# Reading an antibody interface on a YdgH/BhsA/McbA-like domain, mutation by mutation

The target is the YdgH/BhsA/McbA-like domain-containing protein from *Thorsellia anophelis*. The binder is an antibody Fv, a heavy-chain and a light-chain variable domain. Structures and binding effects alike are computed by a structure prediction model; none has been measured in a laboratory.

Target sequence: MNFFKIGLVMALTFMFSSVWAAELVEVQNGQRIGSIVESSHNGIEEGLARIAIQADEMGGKSYRITGINDNENGSFNIFAEVYR

Starting binder, heavy-chain and light-chain: VH: QVQLVQSGAEVKKPGSSVKVSCKASGGNFSNGALGWVRQAPGQGLEWVGSVMPFDGSTNYARKFQGRVTITADKSSNIAYMELTSLRFEDTAVYYCAREVYQKSGSSTIYYSNSLAVWGQGTTVTVSS VL: QSALTQPPSASGSPGQSVTISCTGTYNNIGNNNYVSWYQQHAGKVPKLMIFEVNKRPSGVPDRFSGSKSGNTASLTVSGLQAEDEADYYCSSTDYSTNELVFGGGTKLTVL

Numbering runs sequentially along each chain, so it may differ from standard antibody schemes.

The covered surface centers on the target strand from Gln31 to Ser39. Beside it lie a helix contributing Arg50, Gln54 and Met58, a small patch formed by Thr66, Gly67 and Phe79, and the charged residues Glu81 and Arg84. In the starting model, the long heavy-chain CDR-H3 runs along the strand with backbone hydrogen bonds, heavy-chain Phe54 covers the patch, and the light-chain sits near Gln31 and Arg84.

## Trial 1: heavy-chain D55T and light-chain N32Y

This pair is favored by the calculation and becomes the parent sequence. Heavy-chain Asp55 sat near target Glu81, acid facing acid; Thr55 instead rests against Thr66. Light-chain Asn32 gave a backbone hydrogen bond to Arg84, whereas Tyr32 lays its ring against that arginine. Relief of the charge repulsion probably helps, but the two mutations are not separated.

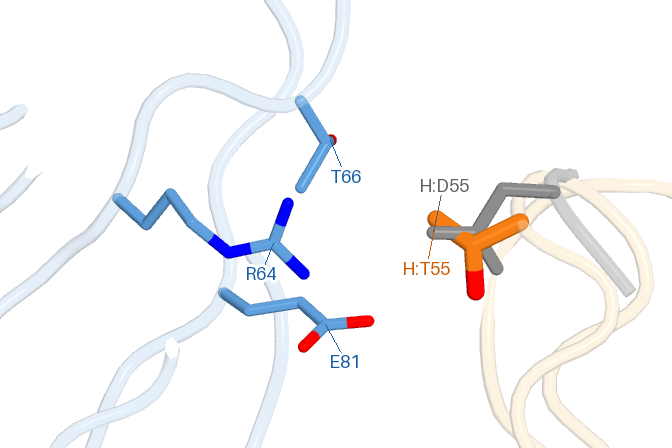
The close-up shows heavy-chain D55T near target Arg64, Thr66 and Glu81, with the old side chain gray, the new one orange and the target's residues blue. Here and below, any dashes link polar atoms that lie close in one sampled model; the text goes by what most predictions agree on, which may be fewer bonds.

## Trial 2: heavy-chain S107W and light-chain N98T

Predicted affinity falls, and the parent sequence stays. Heavy-chain Ser107 hydrogen-bonds to target Glu38. Trp107 loses that bond, though it keeps the backbone pairing with Ser39 and spreads over Ser39, His41 and Arg50. Light-chain Thr98 still touches Gln31 but no longer hydrogen-bonds to it. The likely reason is that added bulk does not repay the lost polar contacts.

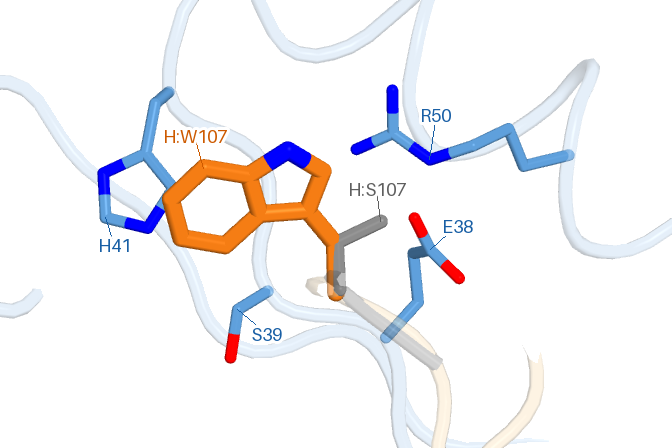
Heavy-chain S107W is shown with target Glu38, Ser39, His41 and Arg50.

## Trial 3: heavy-chain F54I and N113D, light-chain N31H

The triple variant ranks lower than the parent sequence and is not kept. Heavy-chain Phe54 covers Thr66, Gly67 and Phe79, while the smaller Ile54 reaches only Phe79. Asp113 has a weaker hold on Ile33 than Asn113 had, and light-chain His31 loses a backbone hydrogen bond to Arg84. Contact thins in three places at once, which may explain the result without singling out a culprit.

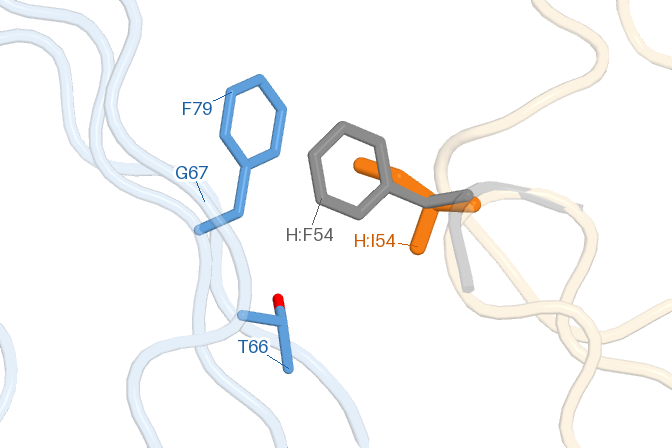
Heavy-chain F54I is shown with target Thr66, Gly67 and Phe79.

## Trial 4: heavy-chain M52I

Tested alone, this mutation leaves predicted binding about level, so the parent sequence is unchanged. Heavy-chain Met52 lies against target Arg32, and Ile52 does the same. One hydrophobic side chain seems to serve as well as the other here.

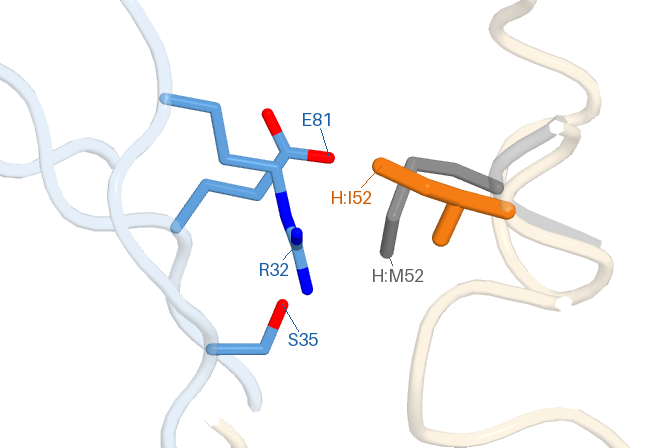
Heavy-chain M52I is shown with target Arg32, Ser35 and Glu81.

## Trial 5: light-chain T93S

Also a single mutation, this one makes no real difference to the calculation and is not carried forward. Light-chain Thr93 only grazes target Gln31, and so does Ser93. Light-chain Tyr95 loses its contact with Ile33, apparently at little cost. Swapping one small hydroxyl side chain for another is a mild change, consistent with the outcome.

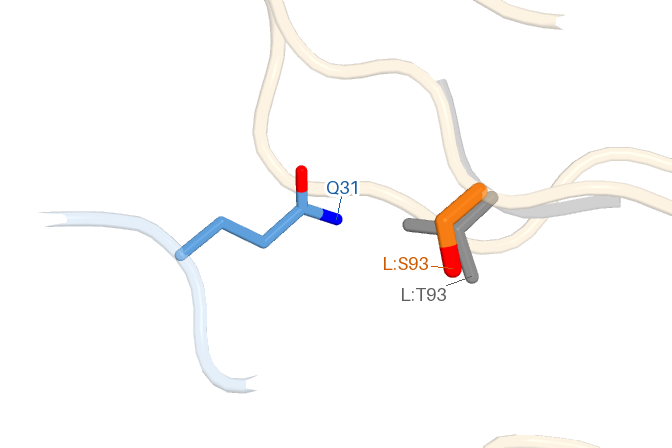
Light-chain T93S is shown with target Gln31.

## Trial 6: heavy-chain E99D, S104G and Y110I

This variant is expected to be a far weaker binder, and the parent sequence stays. There, heavy-chain Glu99 forms a salt bridge with target Arg32, Ser104 hydrogen-bonds to Gln54, and Tyr110 lies across Ile36, Gln54 and Met58. The model finds no reliable placement for the variant, so its new contacts cannot be read. Asp99 keeps the negative charge but is shorter; whether that, the lost hydroxyl or the lost aromatic ring matters most remains open.

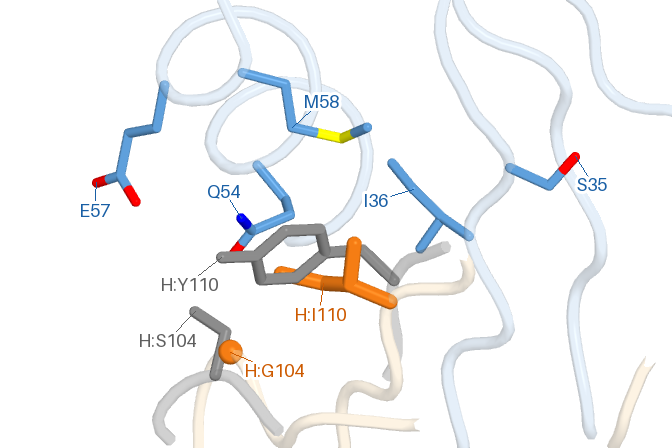
Heavy-chain Y110I and S104G are shown with target Ser35, Ile36, Gln54, Glu57 and Met58.

## Trial 7: light-chain Y34P

Proline at this position is predicted to impair binding, and the mutation is dropped. The side chain of light-chain Tyr34 hydrogen-bonds to the backbone of target Met58; Pro34 has no lasting contact with the target. Because this is a single mutation, the loss can be assigned to it. Proline offers neither a hydroxyl nor an aromatic ring, a plausible reason for the drop.

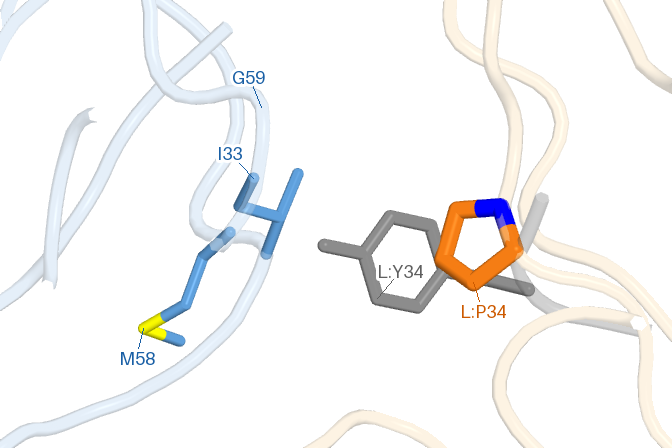
Light-chain Y34P is shown with target Ile33, Met58 and Gly59.

## Trial 8: light-chain N54S, T93S and N98D

Predicted affinity rises, and all three mutations enter the parent sequence. Light-chain Ser93 now hydrogen-bonds to target Gln31 and, through its backbone, to Arg84. Asp98 keeps the hydrogen bond and contact that Asn98 made with Gln31, and light-chain Asp94 adds a backbone hydrogen bond to Gln31. Residue 54 touches nothing before or after. T93S alone was neutral, so the gain probably depends on its partners or on the combination.

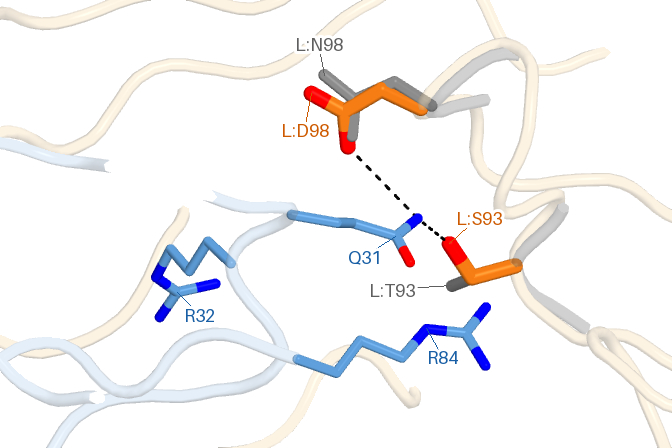
Light-chain N98D and T93S are shown with target Gln31, Arg32 and Arg84.

## Trial 9: heavy-chain S112G

This single mutation is predicted to improve binding and is carried forward. Heavy-chain Ser112 only brushed target Ile33 and Gly34, whereas Gly112 forms a backbone-to-backbone hydrogen bond with Ile33. Nearby, heavy-chain Ser106 takes over the backbone pairing with Ser39 from Ser107 and also hydrogen-bonds to Glu38. With no side chain, glycine may let the loop settle more closely along the strand.

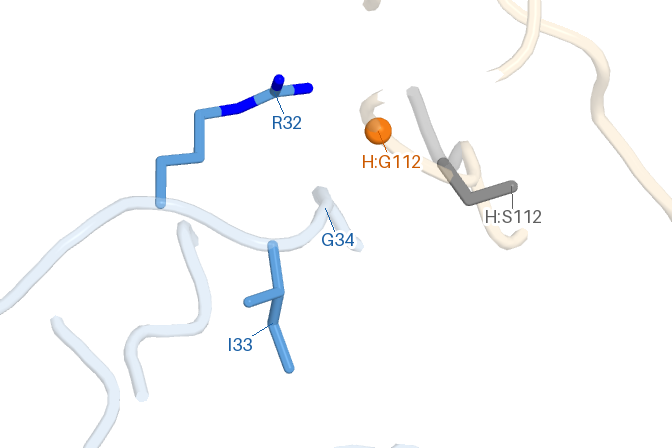
Heavy-chain S112G is shown with target Arg32, Ile33 and Gly34.

## Trial 10: heavy-chain N28D, M52I and Y101Q

The calculation sees almost no change, and the parent sequence stays. Heavy-chain residues 28 and 101 make no lasting target contact in either version, and Ile52 again replaces Met52 against target Arg32. Side chains that do not meet the target have little direct chemistry to alter, which fits the flat result.

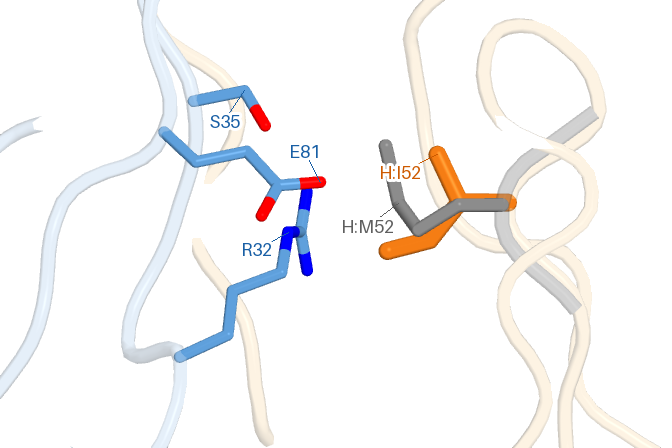
Heavy-chain M52I is shown with target Arg32, Ser35 and Glu81.

## Trial 11: heavy-chain E99Q and S107R, light-chain Y34A

Predicted affinity falls steeply, and none of the three is kept. In the parent sequence, heavy-chain Glu99 is salt-bridged to target Arg32, Ser107 hydrogen-bonds to Glu38 and touches Gln54, and light-chain Tyr34 rests on Ile33 and Arg84. The variant has no trustworthy pose. Gln99 cannot form the salt bridge because it is uncharged, a likely contributor, but the shares of blame cannot be divided.

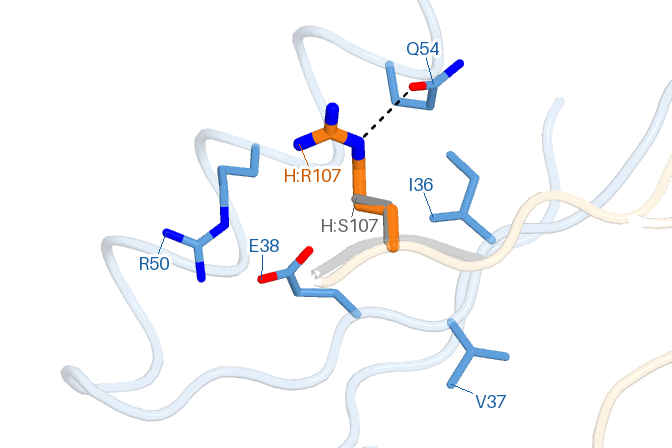
Heavy-chain S107R is shown with target Ile36, Val37, Glu38, Arg50 and Gln54.

## Trial 12: heavy-chain E99S and Y110S, light-chain Y34F

This combination ranks far lower, leaving the parent sequence in place. Heavy-chain Ser99 lacks the charge that Glu99 offers target Arg32, and Ser110 lacks the ring that Tyr110 sets against Ser35 and Val37. Light-chain Phe34 keeps a ring but loses the hydroxyl. Again the model commits to no binding pose. Losing both charge and aromatic surface from CDR-H3 is a reasonable, though unproven, explanation.

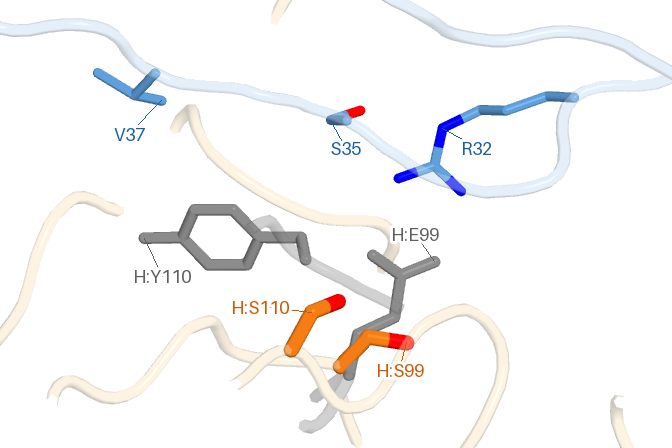
Heavy-chain Y110S and E99S, laid onto the earlier design's pose, are shown with target Arg32, Ser35 and Val37.

## Trial 13: heavy-chain F54Y and G112E, light-chain D94S

The variant is disfavored by the calculation and set aside. Heavy-chain Tyr54 shifts from target Thr66 to Phe79 while keeping Gly67. Glu112 retains the backbone bond to Ile33 and adds contact with Arg32, yet heavy-chain Ser107, Ile109 and Tyr110 lose contacts with Gln54, Ile36 and Val37 respectively. Light-chain residue 94 has only slight contact either way. A bulkier residue 112 may disturb the loop, but this trial does not isolate it.

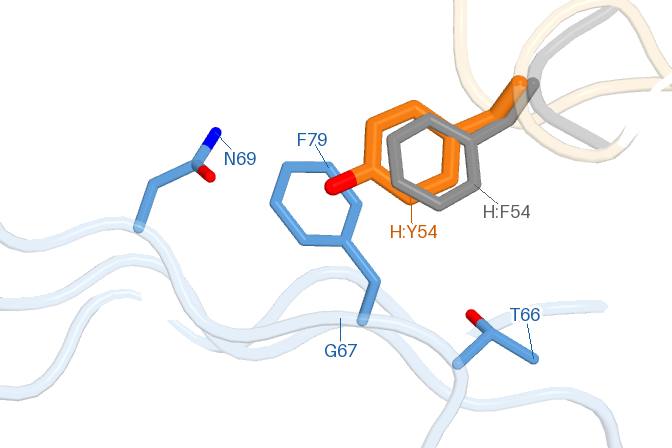
Heavy-chain F54Y is shown with target Thr66, Gly67, Asn69 and Phe79.

## Trial 14: heavy-chain Y110H and light-chain D94Y

The pair is expected to bind far more weakly, so the parent sequence remains. Heavy-chain His110 keeps the backbone pairing with target Ser35 but loses side-chain contact with Ser35 and Val37. Light-chain Ser93 also loses its hydrogen bond to Arg84. Histidine, smaller and more polar than tyrosine, is probably a poor substitute beside Val37, though D94Y may share the blame.

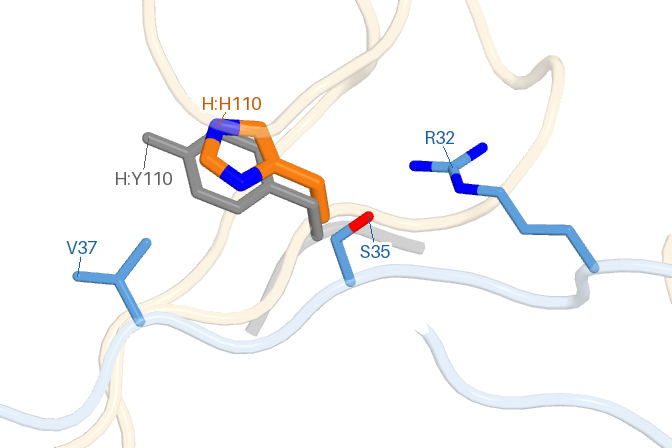
Heavy-chain Y110H is shown with target Arg32, Ser35 and Val37.

## Trial 15: heavy-chain F54K and light-chain Y95I

Predicted binding holds about steady, and neither mutation is adopted. Heavy-chain Lys54 touches target Thr66 and Phe79 where Phe54 touched Thr66 and Gly67. Light-chain Ile95 keeps the backbone hydrogen bond to Gln31 and contact with Arg84, losing only its contact with Gln31's side of the site. Much of the original contact survives, which may be why little changes.

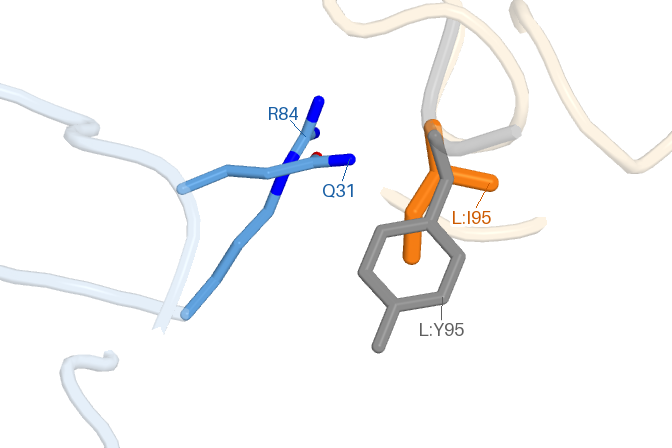
Light-chain Y95I is shown with target Gln31 and Arg84.

## Trial 16: heavy-chain S106N, S107G and G112A

Binding is predicted to be severely impaired, and the parent sequence stands. Heavy-chain Ser106 and Ser107 both hydrogen-bond to target Glu38; Asn106 merely skims Arg50, and Gly107 makes no lasting contact. Ala112 loses the backbone bond to Ile33. The binder's pose shifts, and new hydrogen bonds from heavy-chain Ser104 to Gln54 and Thr108 to Glu38 evidently do not compensate. Loss of polar anchoring is the likeliest reason.

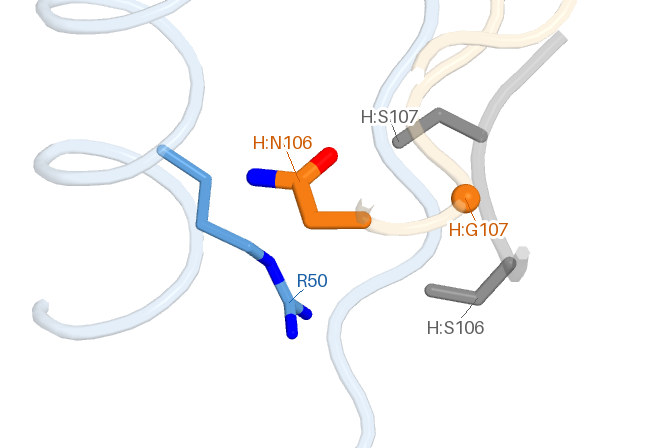
Heavy-chain S106N and S107G are shown with target Arg50, with the old binder laid onto the new pose.

## Trial 17: heavy-chain G32K, S107N and I109L

The last variant ranks far lower and is rejected. Heavy-chain Gly32 lies lightly near target Arg32, so Lys32 would bring positive charge toward positive charge. Ser107 supplies the bond to Glu38, and Ile109 nestles against Ile36, Gln54 and Met58. The variant's pose is too uncertain to show what replaces these contacts. Charge repulsion is one plausible cause among three mutations.

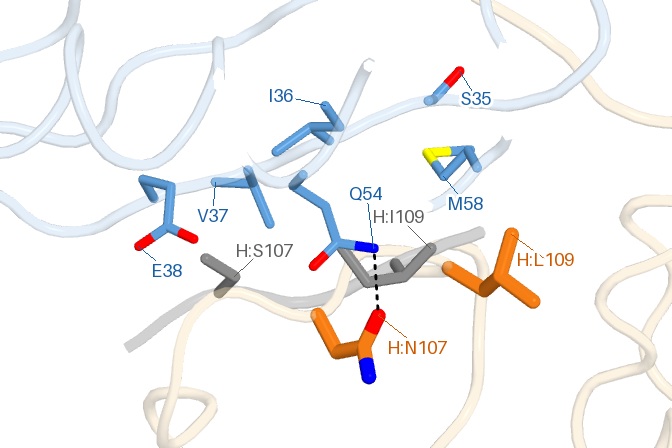
Heavy-chain S107N and I109L are shown with target Ser35, Ile36, Val37, Glu38, Gln54 and Met58.

## The final design

The best design is the parent sequence left by Trial 9. It carries heavy-chain D55T and S112G with light-chain N32Y, N54S, T93S and N98D, and is predicted to bind far better than the starting design.

Final binder, heavy-chain and light-chain: VH: QVQLVQSGAEVKKPGSSVKVSCKASGGNFSNGALGWVRQAPGQGLEWVGSVMPFTGSTNYARKFQGRVTITADKSSNIAYMELTSLRFEDTAVYYCAREVYQKSGSSTIYYGNSLAVWGQGTTVTVSS VL: QSALTQPPSASGSPGQSVTISCTGTYNNIGNYNYVSWYQQHAGKVPKLMIFEVSKRPSGVPDRFSGSKSGNTASLTVSGLQAEDEADYYCSSSDYSTDELVFGGGTKLTVL

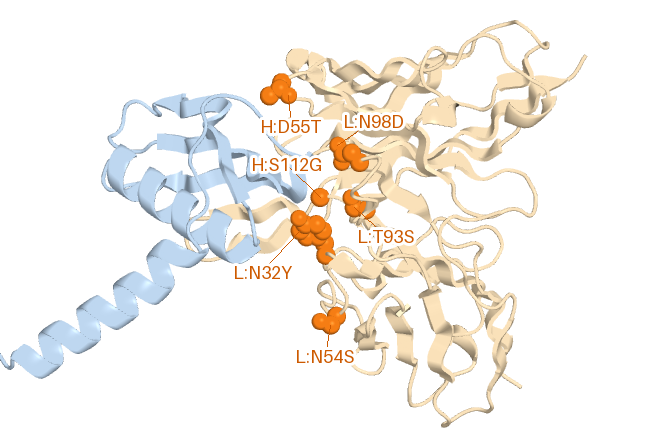
The whole final complex is shown with the target pale blue, the binder pale orange, and the side chains that differ from the start as orange spheres.

## What this target wants from a binder

The predictions favor a CDR-H3 that follows the target strand closely. Heavy-chain Gly112 has the clearest support: it improved the ranking alone, while alanine and glutamate there appeared only in weaker combinations. Small, polar Ser106 and Ser107 suit Glu38, and every replacement tried at either position came in a losing set.

Heavy-chain Glu99 pairs with Arg32, and Tyr110 brings an aromatic ring to the strand. All substitutions at these two positions fell in strongly disfavored combinations, so keeping both is prudent, though neither was tested alone. Ile109 fills the hydrophobic space by Ile36 and Met58, with similar uncertainty about leucine.

On the light-chain, Tyr34 is worth keeping: proline alone weakened predicted binding. Tyr32 beside Arg84, and Ser93 with Asp98 near Gln31, belong to favored combinations. Other positions are more forgiving. Heavy-chain residue 52 accepts methionine or isoleucine, and residue 54 tolerated lysine alongside light-chain Y95I, so an aromatic ring there is not clearly required.

The predictions advise against an acid facing Glu81, added positive charge near Arg32, and bulk where CDR-H3 lies close to the strand. The first two warnings rest on combined mutations and simple charge reasoning, so they are best treated as hypotheses for isolated tests.